A minibinder against a DUF2059 domain-containing protein from Candidatus Tenderia electrophaga

Target sequence: MKTKPLSLAVLLAAALAAQPAAQAADTTLAMEQMARIVLNLEEKPSEDARLTLDDIAEDSASTYNERILASSIKNLDKKIRPDDKATVLKVWTSPAASETEREMAKILLRFNEKPTAEARGALSQWVER

Starting binder sequence: SKYEAAIREILEILREGIDSLTAEEFLAKMKAVKERYGIPDDEITIDEIMEYEKELEEEEEAA

Modelled complex:
């Protein structure tokens, strides 16, 4: 049995996700912007939302997982695209992902036309910081 | 095949449990399915599971 590979992955995740602002507050600006978009989403993102998601995906400050989530939100059409399910599921199950990244991934995996009441509660916490 | 049966069970676990499972619980259940079918842990990746689900959805739409 290998010693604690999860501990090593947690250390790597902390280093990769160790943006100064993210360590101080659990929610990044990218995650806040994505939460605002999903809260207002009906079937698919508006053109303005798509531009914001493109900016997140292109920003060097965005984490790898944030880029995946932004792309998946951009591609929503009532439900998550089948081509996006694998990568979003990987975010949900990744020890490297932040709490908000994992929660958003789960919200997208179960997404059906608009966020559920539970999803709205979680998303609202991120935008009210 | 045993691989398809295992994948179907994993998909059922995901669909039934997505609202209540933690990621760690899901990963543990997926490993348990593989052990029951005698499938190595490094086989049946998340990519393969989701590709199988995509093929099922496409077959249902074509029907």
């Amino acid at each position: 049995m290998k010693t604690k590979p999860l501990s090593l992955a947690v250390l790597l995740a902390a280093a990769l996700a160790a943006q100064p602002a993210a360590q101080a507050a659990d929610t990044t600006l990218a995650m806040e912007q994505m939460a605002r978009i999903v809260l207002n989403l009906e079937e698919k993102p508006s053109e303005d939302a798509r531009l914001t998601l493109d900016d997140i995906a292109e920003d060097s400050a965005s984490t790898y997982n944030e880029r995946i989530l932004a792309s998946s939100i951009k591609n929503l059409d009532k439900k998550i695209r089948p081509d996006d399910k694998a990568t979003v599921l990987k975010v949900w199950t990744s020890p490297a992902a932040s709490e908000t990244e994992r929660e958003m991934a789960k919200i997208l995996l179960r997404f059906n036309e608009k966020p559920t009441a539970e999803a709205r509660g979680a998303l609202s916490q991120w935008v009210e910081r | 095949s045993k691989y398809e049966a295992a994948i179907r069970e994993i998909l059922e676990i995901l669909r039934e449990g997505i609202d209540s499972l933690t990621a760690e619980e899901f990963l543990a259940k997926m490993k348990a399915v593989k052990e029951r079918y005698g499938i190595p842990d490094d086989e049946i990746t998340i990519d393969e599971i989701m590709e199988y689900e995509k093929e099922l959805e496409e077959e249902e739409e074509a029907a």

The site was a helical surface of the target, where hydrophobic L89 and W92 lay among A86, T93, P82 and the charged D83, K85, K90, K106 and R110. The 63-residue binder's first two helices and their connecting loop covered the region around target W92 and K106, while its third helix ran along target residues 82 to 90. All structures and effects described here were computed from models of the interface, not measured. Each variant was made from the best design so far, called the incumbent, and compared with it.

A23->G, in the binder's second helix, was predicted to boost binding. The alanine had packed against target W92 and T93, which the glycine only grazed. Elsewhere, binder I18 gained contact with target L109, and binder L21 with target W92. Removing the methyl group may have let the neighbouring hydrophobic side chains settle more closely onto the target. This variant became the incumbent.

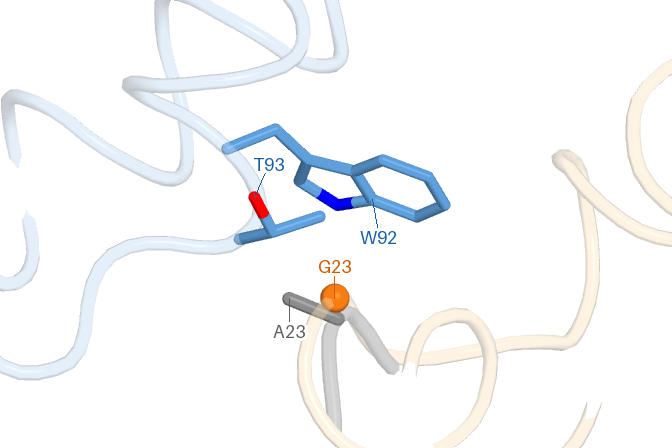
A23->G beside target W92 and T93, with the old binder laid onto the new pose, the old side chain in gray, the new residue in orange and target residues in blue. Dashes in these pictures mark polar contacts in a single prediction; the text counts only contacts that most of the models share.

K54->R, in the third helix, was predicted to leave binding about the same. The lysine had packed on target P82 and formed a salt bridge with target D83. Arginine kept the salt bridge but not the packing, which suggested that either positive side chain could serve here. The incumbent kept K54.

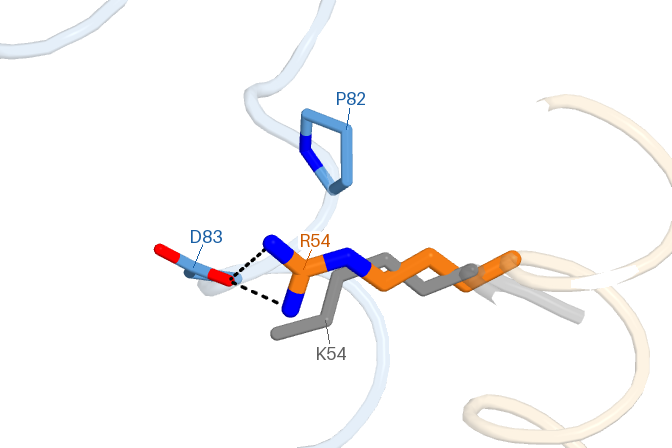
K54->R with target P82 and D83.

L21->I in the loop and F26->V in the second helix were together predicted to diminish binding sharply. Both original residues had packed on target W92, and the L21 backbone had hydrogen-bonded to target K106. The variant could not be placed on the target with confidence. Both replacements branch close to the backbone, and valine is much smaller than phenylalanine, so the fit around the tryptophan may have been spoiled. Their separate effects were unknown, and neither was kept.

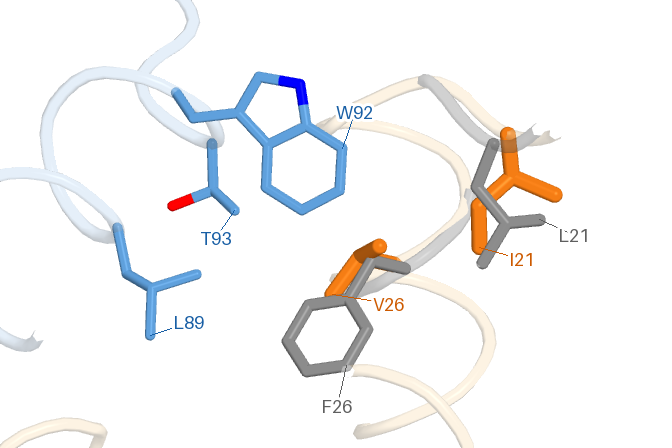
F26->V and L21->I with target L89, W92 and T93.

With G23->R, predicted binding was greatly diminished. Unlike the glycine, arginine packed against target W92 and T93, but it also brought a positive charge close to target R102. Binder F26 gained contact with target T93, while binder L21 lost target W92 and binder I46 lost target A86. Along with the alanine result, this suggested that a side chain at position 23 hindered its neighbours' packing, with charge repulsion probably adding to the cost. G23 stayed.

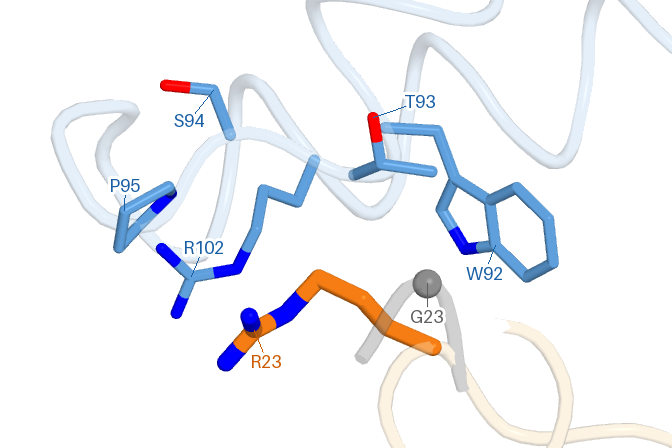
G23->R with target W92, T93, S94, P95 and R102.

E53->Q, in the third helix, made little difference to predicted binding. The glutamate's salt bridge with target K85 became a hydrogen bond from the lysine to the glutamine. A neutral polar partner apparently served about as well as a charged one, and the incumbent was unchanged.

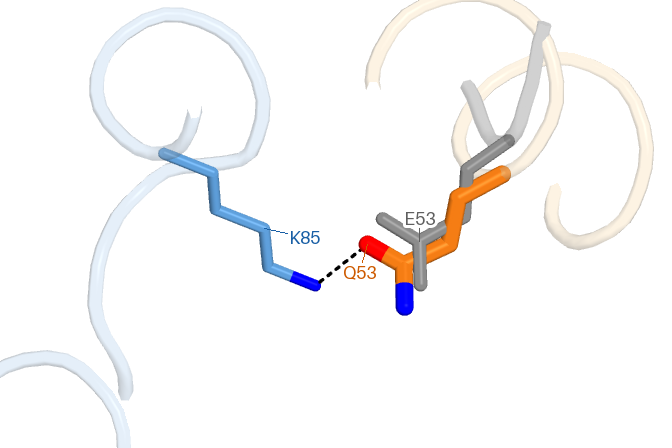
E53->Q with target K85.

E53->W was predicted to diminish binding. The salt bridge gave way to a glancing contact with target K85, and binder I46 no longer packed on target A86. Tryptophan lacks the side-chain oxygen with which glutamate and glutamine can accept a hydrogen bond from lysine, and its bulk may also have shifted the helix. It was not carried forward.

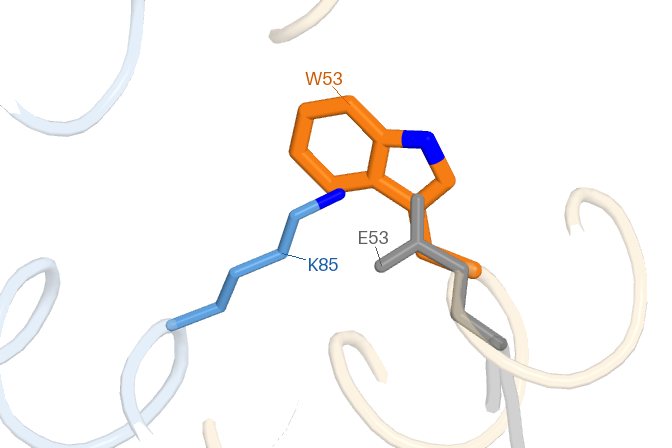
E53->W with target K85.

For E57->A, further along the same helix, the prediction was essentially unchanged binding. Although E57 had formed a salt bridge with target K85 in the starting design, it only brushed that residue in the incumbent. Alanine made no lasting contact with the target, so there seemed to have been little to lose at this edge of the interface. E57 remained in place.

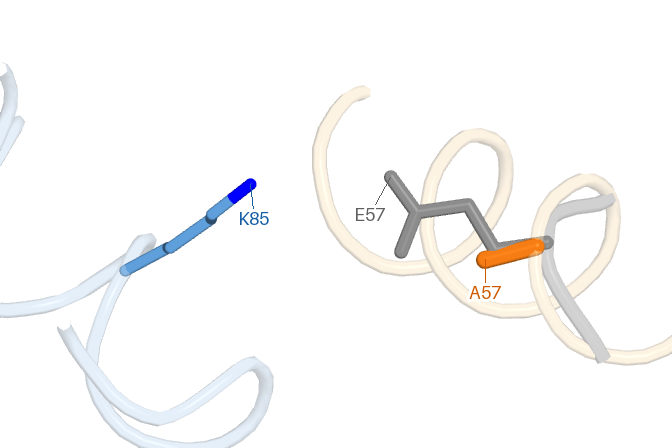
E57->A with target K85.

I18->G in the first helix, combined with G23->A, was predicted to diminish binding severely. Binder I18 had packed on target W92, L109 and R110, with a backbone hydrogen bond to target K106, and the variant had no reliable bound model. Glycine removed that hydrophobic side chain entirely and may have loosened the helix. The loss of I18 was a plausible main cause, but the variant also restored the less favorable alanine at position 23, so its share could not be isolated. Both substitutions were dropped.

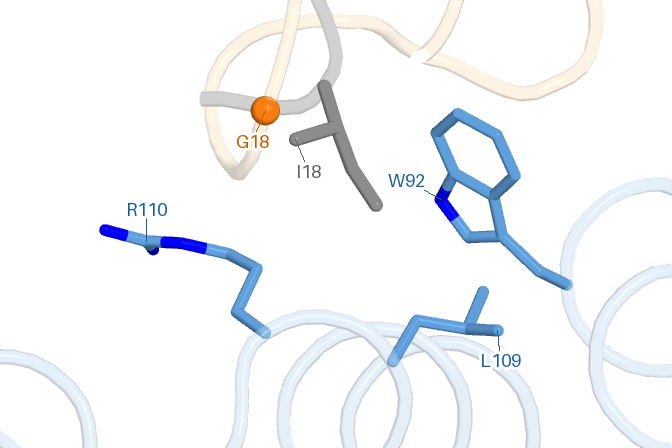
I18->G with target W92, L109 and R110, the variant laid onto the earlier design's pose.

The pair I46->R and E57->Q, both in the third helix, was predicted to boost binding. Isoleucine had packed on target A86, L89 and K90. Arginine gave up A86, kept the other contacts and added a hydrogen bond to target T93, as suits a side chain with a long nonpolar stem and a polar tip. Binder Q57 touched target P82 and K85 only lightly. Contact with target L89 was gained by binder F26 and lost by binder L14. The new hydrogen bond was a possible source of the gain, though neither substitution was tested alone. Both entered the incumbent.

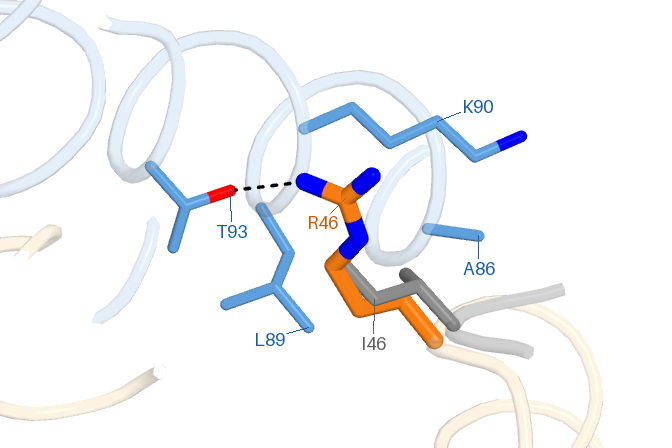
I46->R with target A86, L89, K90 and T93.

M50->L, in the middle of the third helix, was predicted to diminish binding by a wide margin. Leucine packed on target K85, A86 and L89 just as methionine had, and the only contact lost was between binder K54 and target P82. That hardly explained so large an effect. The flexible, unbranched methionine may have fitted this surface in a way that the shorter, branched leucine could not. M50 was retained.

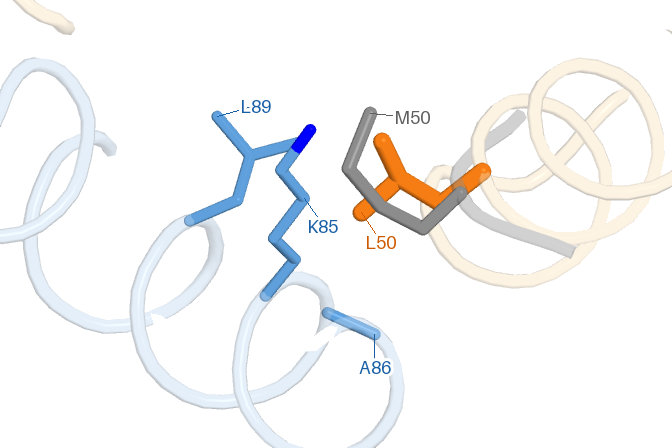
M50->L with target K85, A86 and L89.

T22->I in the loop, together with Q57->W, greatly diminished predicted binding. The original residues had been marginal to the interface, with binder T22 grazing target W92 and binder Q57 grazing target P82 and K85. The variant yielded no trustworthy docked structure, which those slight contacts did not explain. A threonine just before a helix often caps it with its hydroxyl, a role isoleucine cannot fill, and the tryptophan might have crowded the edge of the site. Either could have been responsible, and the incumbent took neither.

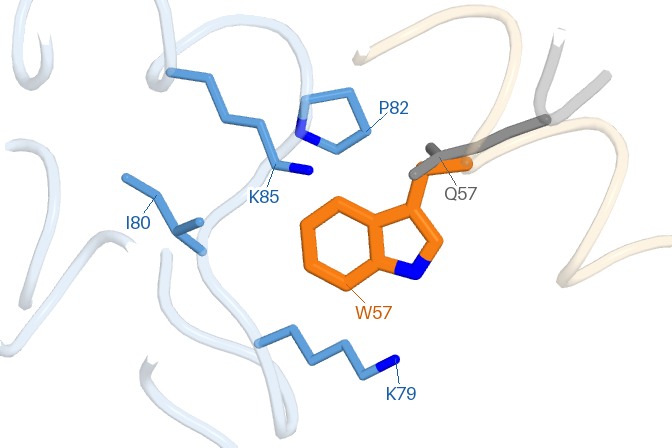
Q57->W with target K79, I80, P82 and K85, the variant laid onto the earlier design's pose.

L14->I, in the first helix, was predicted to diminish binding markedly. Leucine had packed on target W92, whereas isoleucine made no persistent target contact, although binder F26 gained contact with target T93. The two residues are isomers, but isoleucine branches nearer the backbone and probably could not present the same surface to the tryptophan. The incumbent kept L14.

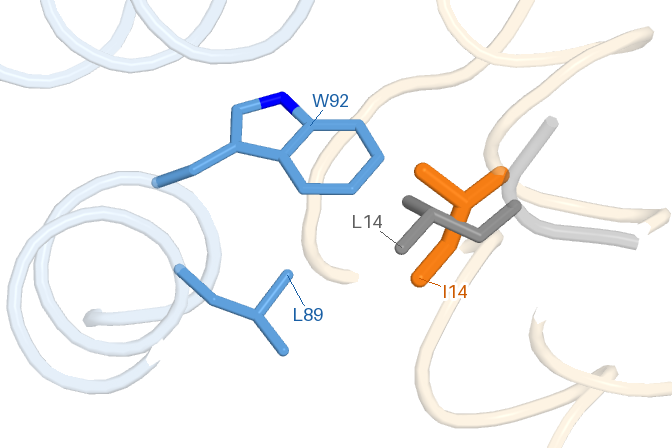
L14->I with target L89 and W92.

When L21->Y was combined with L27->P, binding was predicted to be much diminished. Binder L21 had packed on target W92 and hydrogen-bonded to target K106 through its backbone, while binder L27 had packed on target T93. No dependable bound arrangement emerged for the variant. Proline lacks the backbone hydrogen that a helix needs and may have distorted the second helix, and tyrosine may have been too large for the space beside the tryptophan. The causes could not be separated, and both leucines stayed.

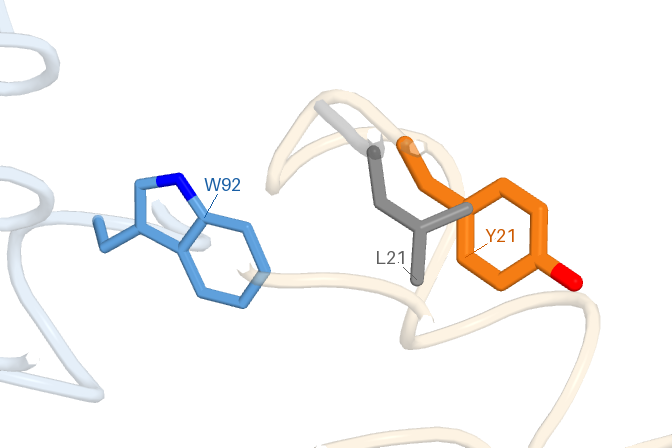
L21->Y with target W92.

E53->D was predicted to have no appreciable effect on binding. The shorter aspartate still formed the salt bridge with target K85, perhaps because the flexible lysine could adjust to meet it. This fitted the earlier results at position 53, where a polar partner seemed to matter more than exact length or charge. The incumbent retained E53.

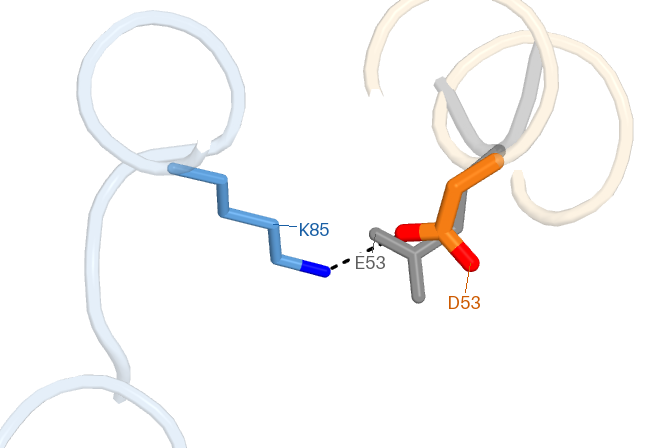
E53->D with target K85.

D19->A, at the end of the first helix, was predicted to boost binding. Aspartate had formed a salt bridge with target R110 and a backbone hydrogen bond to target K106, and alanine kept only the backbone bond. The contacts therefore did not explain the gain. Exposed salt bridges often contribute little once the cost of shedding water is paid, and alanine's preference for helices may have steadied this segment. A19 was carried into the incumbent.

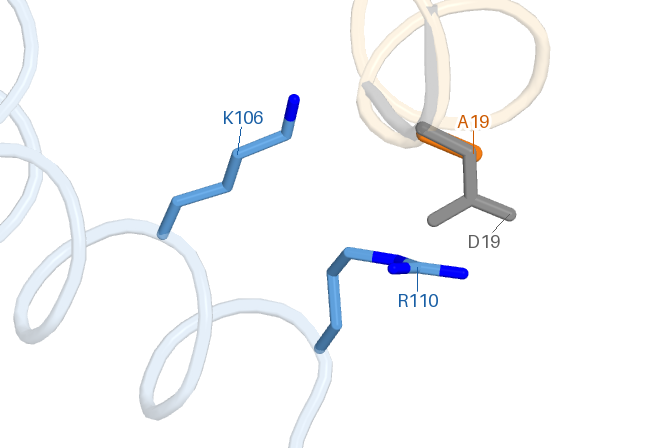
D19->A with target K106 and R110.

E48->K, in the third helix, also boosted predicted binding. Neither residue made sustained contact with the target, but the neighbouring binder I49 now packed on target L89. The effect was presumably indirect. This stretch of the binder was rich in acidic residues, and a lysine may have eased repulsion among them and adjusted how the helix sat. The variant replaced the incumbent.

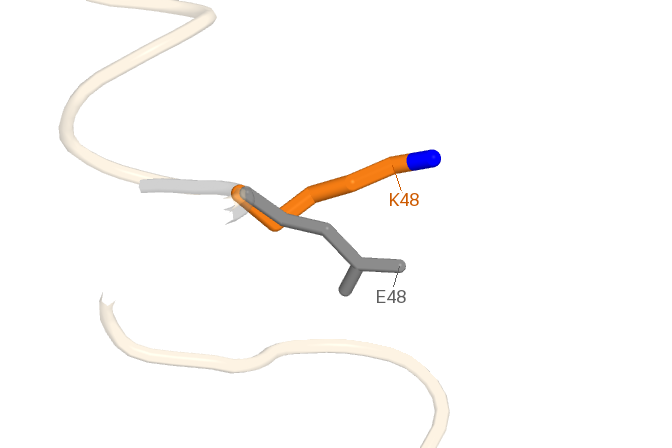
E48->K, with no target residue close enough to be drawn.

F26->Y, in the second helix, was predicted to diminish binding substantially. Tyrosine packed on target L89 and W92 as phenylalanine had, but binder L27 lost its contact with target T93. The added hydroxyl may have been hard to accommodate in these hydrophobic surroundings, displacing the helix, though the contacts only partly accounted for the size of the loss. F26 was kept.

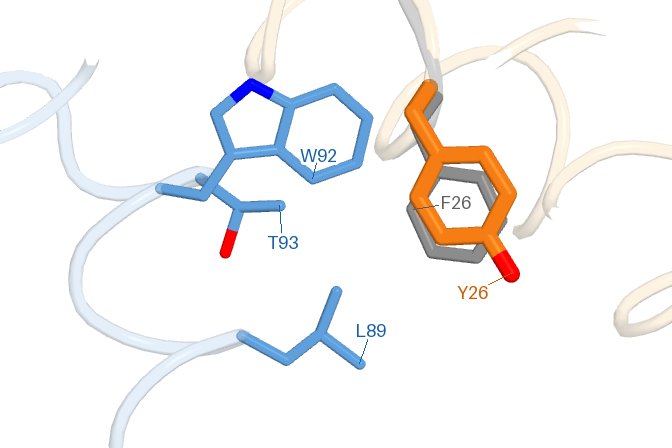
F26->Y with target L89, W92 and T93.

The best design overall was the incumbent reached with E48->K, which carried D19->A, A23->G, I46->R, E48->K and E57->Q. It was predicted to bind far better than the starting design, and its interface was modelled with confidence.

Final binder sequence: SKYEAAIREILEILREGIASLTGEEFLAKMKAVKERYGIPDDEITRDKIMEYEKELQEEEEAA

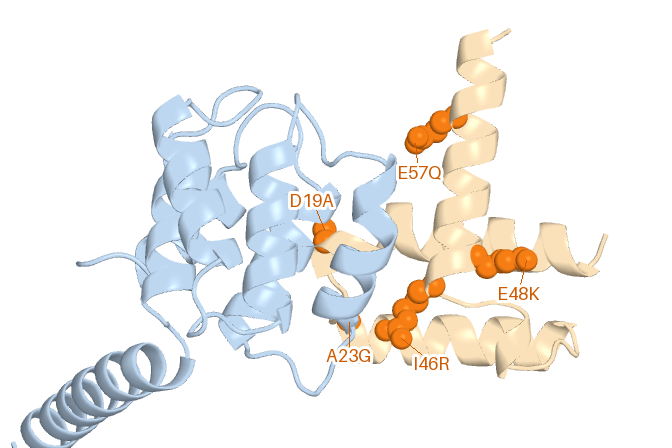
The whole final complex, with the target in pale blue, the binder in pale orange and the side chains that differ from the start as orange spheres.

The predictions favored a closely fitted hydrophobic patch around target W92 and L89. Binder L14, I18, L21 and F26 surrounded the tryptophan, F26, I49 and M50 met the leucine, and L27 rested on target T93. Shape mattered as much as hydrophobicity, since even conservative substitutions of L14, F26 and M50 carried large predicted costs. The evidence for I18, L21 and L27 was less direct, as they were changed only in paired substitutions. Glycine was preferred at binder position 23, apparently leaving room for this packing.

Around that patch, the favored design offered backbone hydrogen bonds from binder residues 18, 19 and 21 to target K106, and an arginine at position 46 that both packed and hydrogen-bonded to target T93, though it was only introduced alongside Q57. Target K85 was suited by an acid or amide at binder position 53, and target D83 by lysine or arginine at position 54. Binder D47 paired with target K90 but was never varied. Not every salt bridge was worth keeping, as alanine was favored over aspartate at position 19, and lysine helped at position 48 without a steady contact of its own. The predictions argued against a large positive residue at position 23 near target R102, tryptophan at position 53, and altered branching or an added hydroxyl in the hydrophobic patch.